Changing a nanobody against ComGF

Target, competence protein ComGF from Lactobacillales (possibly one domain of it): MQQQLQRTKEKEWEVFLIQLEYELKDDYFVKVADNTLYLKSERGEEVLIQPYQTMVRKRKNGGHQPMLTDVASFTLRKEKEQIQLEVVFLNGYKRWGQWEIQTA

Starting nanobody, numbered sequentially along the chain: QVQLVESGGGLVQAGGSLRLSCAASGSTFGFIAMGWYRQAPGKERELVAAITSGGSTDYADSVKGRFTISRDNAKNTVYLQMNSLKPEDTAVYYCNFIRRLSEYKPNDVETYWGKGTPVTVSS

Predicted complex (target, then binder):
Amino acid sequence: MQQQLQRTKEKEWEVFLIQLEYELKDDYFVKVADNTLYLKSERGEEVLIQPYQTMVRKRKNGGHQPMLTDVASFTLRKEKEQIQLEVVFLNGYKRWGQWEIQTA
Amino acid sequence: QVQLVESGGGLVQAGGSLRLSCAASGSTFGFIAMGWYRQAPGKERELVAAITSGGSTDYADSVKGRFTISRDNAKNTVYLQMNSLKPEDTAVYYCNFIRRLSEYKPNDVETYWGKGTPVTVSS
């Protein structure tokens, strides 16, 4: 019963990781604040990866792109040259990760 | 430990209303979210509605505008007001409760499920 819900969230999480890694490669890191990752594109556009309602979304140029759904909690912080994040889904599954960031 | 007691299910005519309740008892420290899932015979359990500790709510598309989730923090009780019920809402409804343990470490999140309360909507 629970295993099907877990597999669906695991697939969504894997896609999120790929998308996040692409953003971190393609955009310049600005800061982490209020569980939000602030990035800037090569054109100077602000890019946010942030909690919004029960999702994690990307926001760019007033656009809105969900990256994760059914999110109960999203925590993001920066320690030295890493960002660390934790997601708890509404079914109770927890995922976490860390990524190196390039600072000038 | 947390125990969940669901109530409010039953038989109702299409177009009618029901209000489900789920009371959480025991240690409710570290509350993250409570919600309702449902499972019809032969189908997989699906999210119906949820509410987070921050007050955000989520609903399945099939119930938006008809169902409302709310929480009484003082009683650690979540409610699901179900209006304009349809036969396809027939299912066993399960409450869940998600909390973080007092020790912050890997696998520090626990999920509790109620035993379920049946809802039947007849046409």

The site centres on a patch of target strand and loop around A72, V88 and L90, flanked by the charged D70, E86 and K94. The nanobody meets it with all three CDRs and part of its framework. Every structure and outcome here is a prediction from modelled complexes, not a measurement. Each variant changes the binder and is compared with the running best, initially the starting design.

The first variant is R99→K in CDR3, where the arginine has no steady contact with the target. The predicted interface is about as good as before, so the starting design stays. Lysine keeps the positive charge and likewise finds no partner.

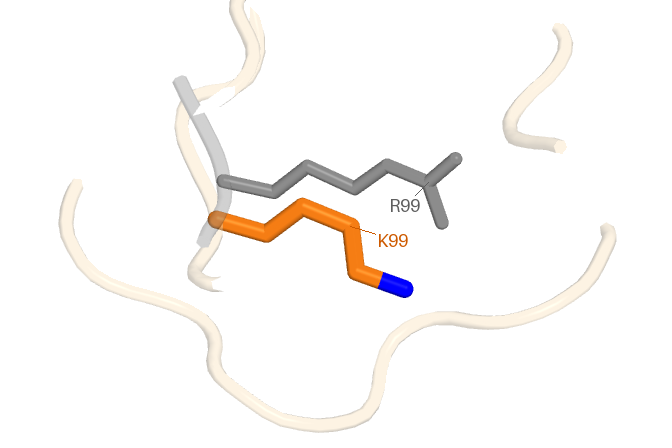
R99→K, with no target residue near enough to draw; close-ups show the old side chain gray, the new one orange and target residues blue. Here and below, any dashes link polar atoms that lie close in one sampled model; the text counts only contacts that most of the models share.

A33→Y/T52→L enlarges two residues. A33 in CDR1 only grazes target A72 and L90, while T52 in CDR2 rests against A72. The modelled complex is far less stable, and the pair is dropped. No reliable binding pose emerges. Crowding near A72 is plausible, but this variant cannot say which change is responsible.

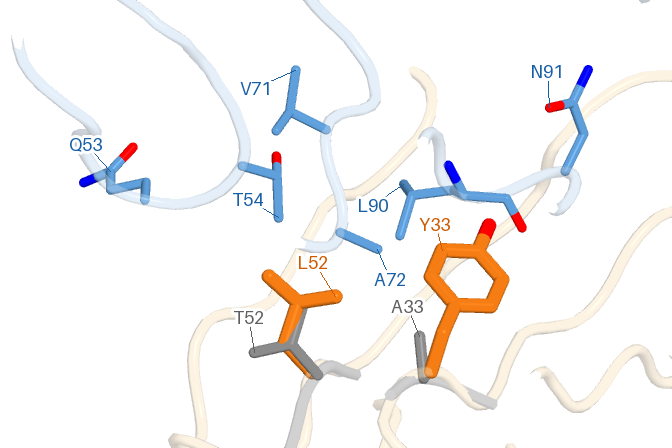
A33→Y/T52→L laid onto the earlier pose, near target T54, A72 and L90.

K105→F/N107→T alters CDR3, where K105 just brushes target K94 and N107 has no lasting contact. Predicted affinity turns out higher, and this becomes the running best. F105 lies against target R77, Q84, L85 and E86, and the backbone of T107 hydrogen bonds to E86 and K94. Binder R100 gains a hydrogen bond to target S73 and is no longer close to the like-charged K94. The loop seems to settle onto the strands, though the two changes share the credit.

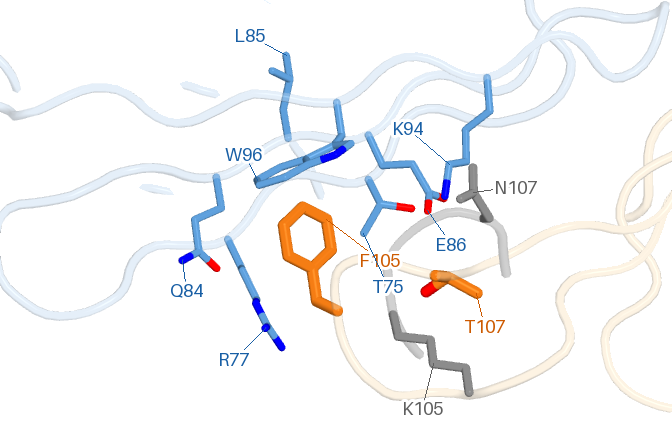
K105→F/N107→T, with the old binder laid onto the new pose, near target R77, Q84, L85, E86 and K94.

A33→I puts a branched hydrocarbon in place of the alanine that skims target A72 and L90. Honestly, the model makes this look like a large step backward, and alanine stays. Again there is no trustworthy pose. With T52 unchanged, this suggests that bulk at 33 is enough to disrupt the fit.

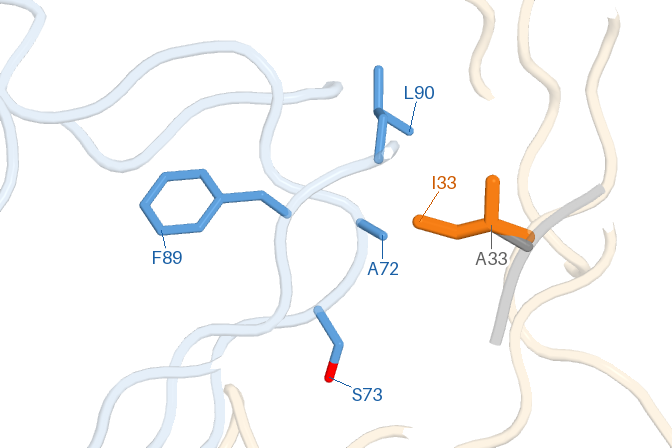
A33→I laid onto the earlier pose, near target A72, S73, F89 and L90.

I98→L reshapes a CDR3 side chain that sits against target L90 and G92. This binder is predicted to grip about the same, so I98 is kept. Leucine trades L90 for V88 and still touches G92, while binder Y37 and N96 lose hydrogen bonds to the target backbone at N91 and L90, respectively. A similarly sized hydrophobic residue apparently serves as well.

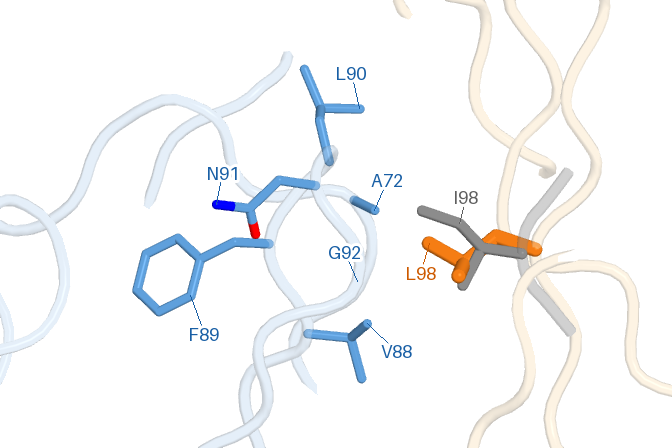
I98→L beside target V88, L90 and G92.

F105→E puts an acid where the ring covers target R77, Q84, L85 and E86. Against the running best, it is predicted to leave a far poorer binder and is set aside. Glutamate holds no steady contact, and binder P106 comes away from target W96. Losing the ring's broad surface probably loosens the loop, and the charge of target E86 may add to the cost.

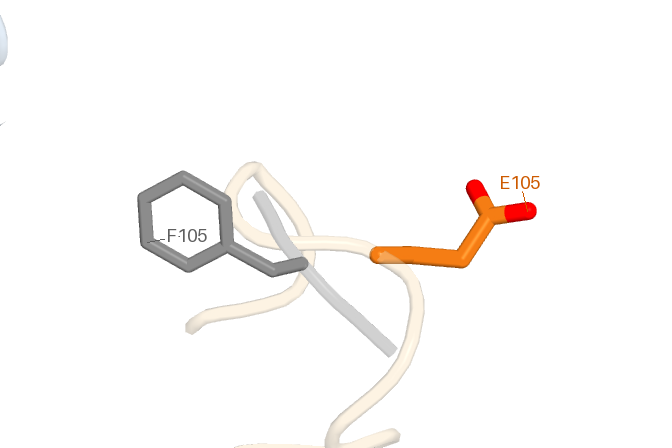
F105→E, with the old binder laid onto the new pose and no target residue near enough to draw.

F29→D replaces a CDR1 phenylalanine that has no steady hold on the target. The predicted interface is better, and D29 joins the running best. The aspartate has no steady contact either. Elsewhere, binder T107 now presses on target E86, F105 leaves E86, and binder D108 loses its salt bridge to target K94. These shifts do not clearly explain the gain.

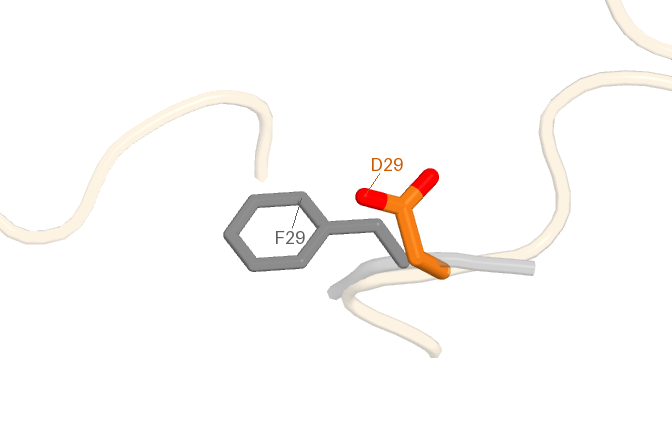
F29→D, with no target residue near enough to draw.

P106→A changes the CDR3 proline resting on target W96. The complex is computed to be less stable, so proline stays. Alanine still touches W96 and adds a backbone hydrogen bond to target K94, and F105 picks up target T75, R77 and E86. However, binder T107 loses its hydrogen bonds and packing with E86. Proline's rigidity may hold its neighbour in place.

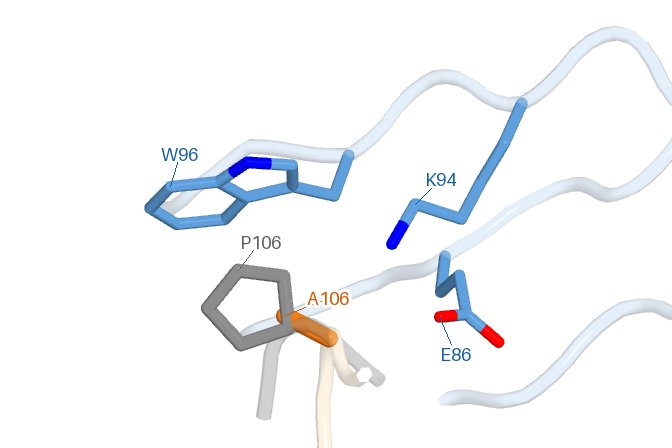
P106→A beside target E86, K94 and W96.

T52→V swaps a hydroxyl for a methyl on the CDR2 residue touching target A72. Predicted affinity is essentially unchanged, and threonine is retained. Valine makes the same contact, which suggests that shape matters more here than the hydroxyl.

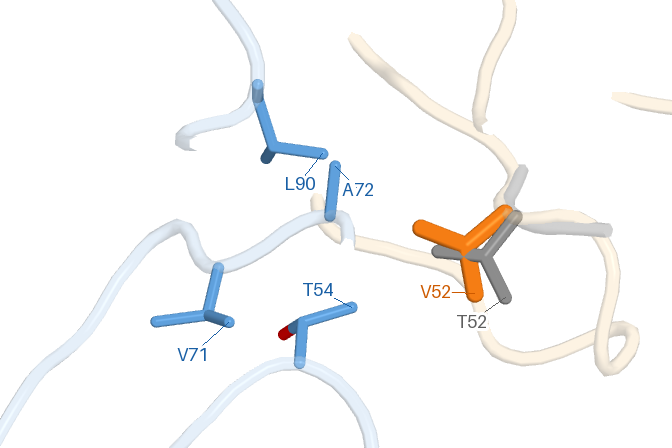
T52→V beside target T54, V71, A72 and L90.

F105→R replaces the ring, which in the running best lies on target Q84, L85 and W96. In the model this looks like a big step backward, and F105 stays. Arginine finds no steady contact, and binder T107 loses its hydrogen bonds to target E86. With both charges faring badly, the likely common cause is the missing aromatic packing.

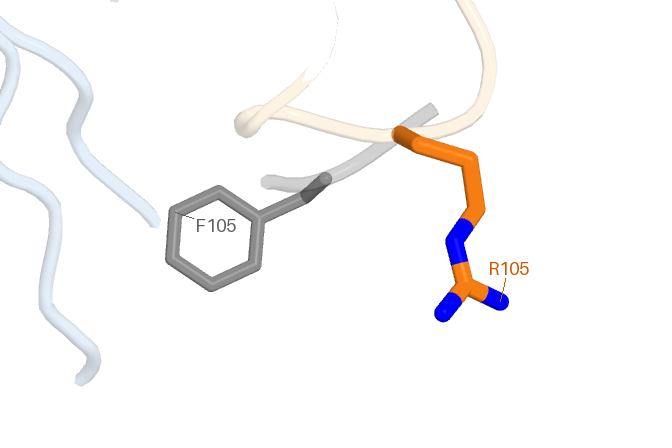
F105→R, with the old binder laid onto the new pose and no target residue near enough to draw.

D58→K reverses a charge in CDR2. The aspartate hydrogen bonds to target T54, touches T54 and L90, and sits near the like-charged D70. The binder is predicted to grip better, and K58 enters the running best. Lysine gives up the hydrogen bond but keeps both packing contacts and forms a salt bridge with D70. Turning repulsion into attraction is the likely benefit.

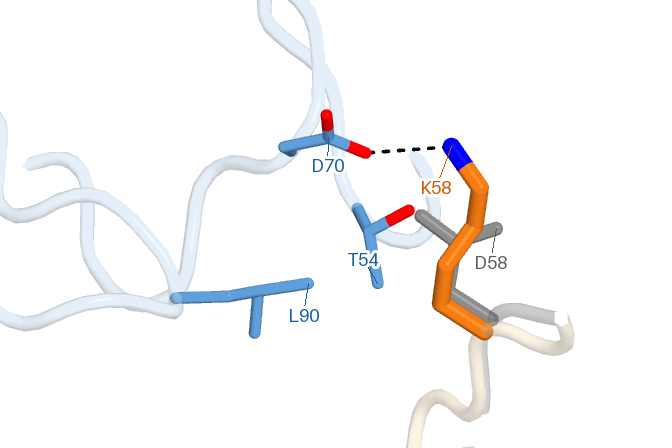
D58→K beside target T54, D70 and L90.

N96→V, at the base of CDR3, replaces an asparagine that hydrogen bonds to the backbone of target L90. Predicted binding is about level with the running best, which stands. Valine has no steady contact, but binder Y37 reaches target L5, E44 hydrogen bonds to target Q4, and T111 meets target G92. Either the lost bond is worth little or these contacts offset it.

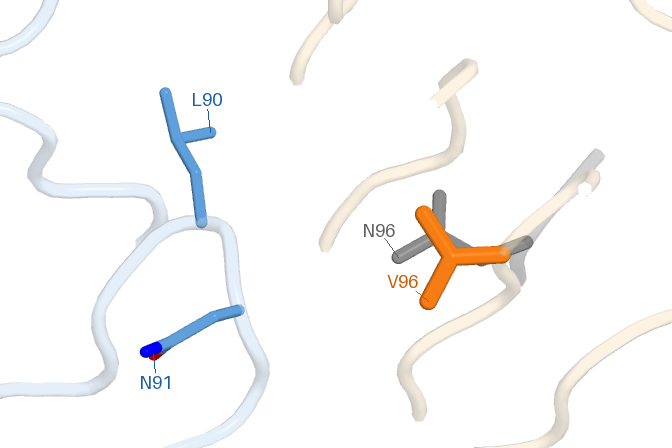
N96→V beside target L90 and N91.

I98→V/F105→E changes the isoleucine on target L90 and G92 and the ring on target Q84, L85 and W96. The predicted interface is worse, and neither change is kept. V98 touches only G92, and binder Y37 and N96 lose their bonds to the target L90 backbone. This time E105 hydrogen bonds to target T75 and forms a salt bridge with R77, but lies near the like-charged E86. The new polar contacts seem not to repay the losses, which cannot be apportioned between the changes.

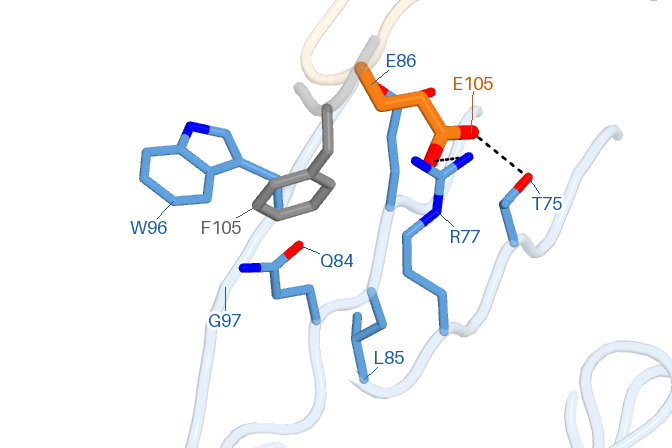
F105→E in the double variant, beside target T75, R77, E86 and W96.

T107→S trims a methyl from a residue whose backbone bonds to target E86 and K94 and whose side chain both touches and hydrogen bonds to E86. The modelled complex is about equally stable, so T107 stays. Serine keeps the hydrogen bonds without the packing, and binder R100 gains a salt bridge to E86. The methyl appears dispensable.

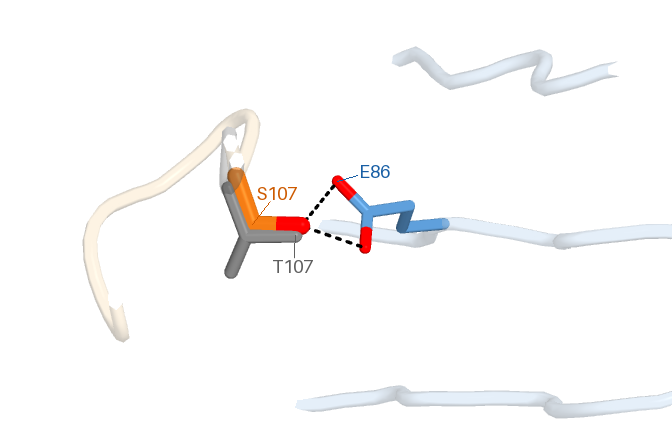
T107→S beside target E86.

T57→Y enlarges a CDR2 residue that only brushes target T54. Computed affinity comes out about the same, and the change is not adopted. Tyrosine makes equally little contact, although binder S56 gains a hydrogen bond to the backbone of target Q53. The ring probably points away from the interface.

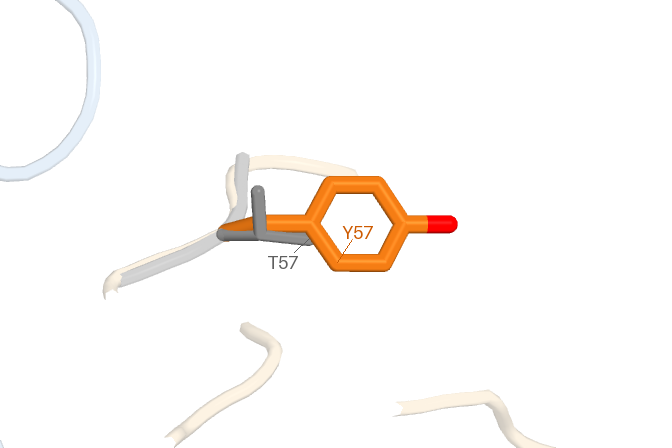
T57→Y, with no target residue near enough to draw.

T107→A removes both the hydroxyl and the methyl that meet target E86. Honestly, the prediction looks like a wash, and threonine remains. The backbone bonds to target E86 and K94 survive, and binder R100 again pairs with E86. Together with the serine result, this suggests that position 107 works mainly through its backbone.

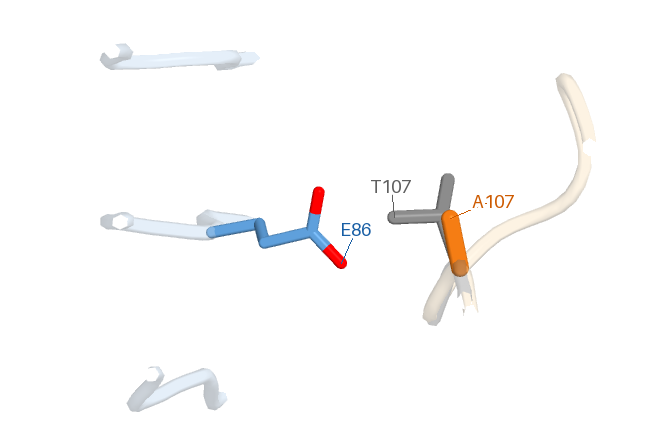
T107→A beside target E86.

A33→F places a ring where alanine lightly touches target A72 and L90. The predicted grip is far worse, so A33 is kept. As with isoleucine and the tyrosine-containing pair, the model finds no convincing pose. The simplest reading is that there is little room here.

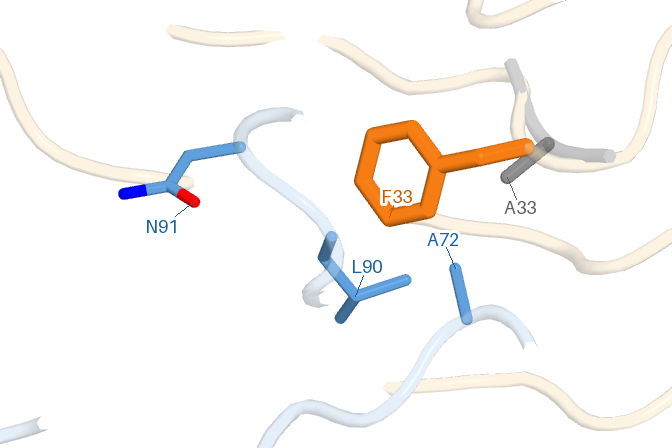
A33→F laid onto the earlier pose, near target A72, L90 and N91.

F105→W/V109→R alters the CDR3 ring on target Q84, L85 and W96 and the valine on target V88 and K94. The pair is predicted to make a much poorer binder and is discarded. Yet tryptophan spreads over target R77, Q84, W96, G97 and Q98 and bonds to the L85 backbone. Arginine keeps valine's contacts and adds a salt bridge to target E86. The contacts do not explain the loss, and neither change can be blamed alone.

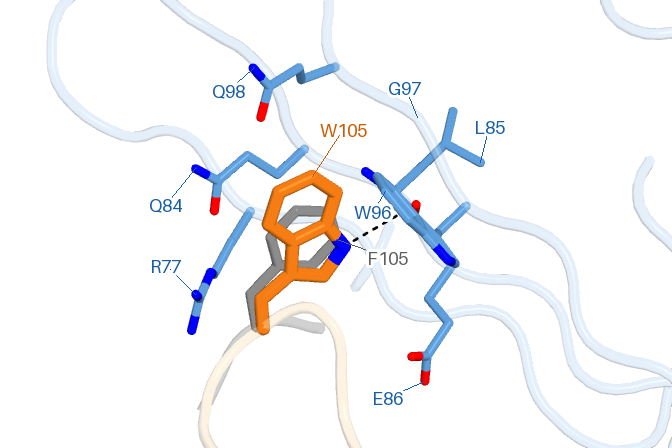
F105→W in the double variant, beside target R77, Q84, L85, W96 and Q98.

I98→Y brings an aromatic side chain to the spot against target L90 and G92. The predicted interface is far worse, and isoleucine stays. Tyrosine touches target L90, N91 and G92 and bonds to the L90 backbone, but binder N96 loses its own bond there and K58 comes off target T54. Since N96→V loses that bond at no evident cost, the ring's bulk is the likelier problem.

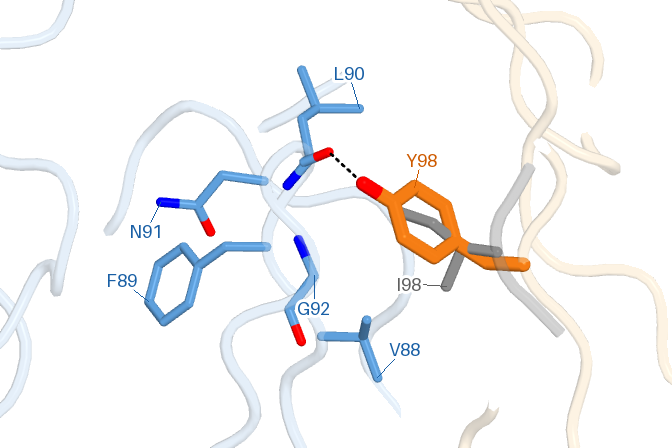
I98→Y beside target V88, L90, N91 and G92.

The best design overall carries F29→D/D58→K/K105→F/N107→T. It is predicted to bind far better than the start, with a confidently modelled interface.

Final nanobody: QVQLVESGGGLVQAGGSLRLSCAASGSTDGFIAMGWYRQAPGKERELVAAITSGGSTKYADSVKGRFTISRDNAKNTVYLQMNSLKPEDTAVYYCNFIRRLSEYFPTDVETYWGKGTPVTVSS

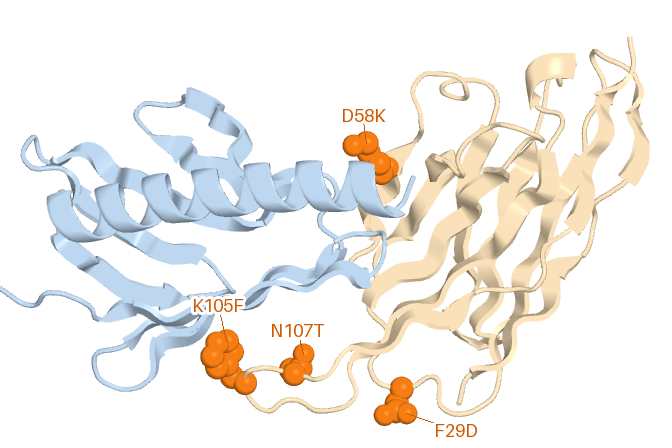
The final complex, with the target pale blue, the binder pale orange and side chains that differ from the start as orange spheres.

The predictions favor a close, largely nonpolar fit over target A72, V88 and L90, supplied by binder I32, A50, T52, I98 and V109. Position 33 does best as the small alanine, 52 accepts threonine or valine, and 98 accepts isoleucine or leucine. At the edge, lysine at 58 suits target D70. Aspartate at 29 is also favored, for no clear reason.

Along the target strands, the models favor phenylalanine at binder 105 against Q84, L85 and W96, proline at 106 on W96, and a small residue at 107 whose backbone bonds to E86 and K94. They argue against bulk at 33, tyrosine at 98, charge at 105, alanine at 106 and the tryptophan and arginine pair at 105 and 109. On this target, extra contacts alone are a poor guide to predicted binding.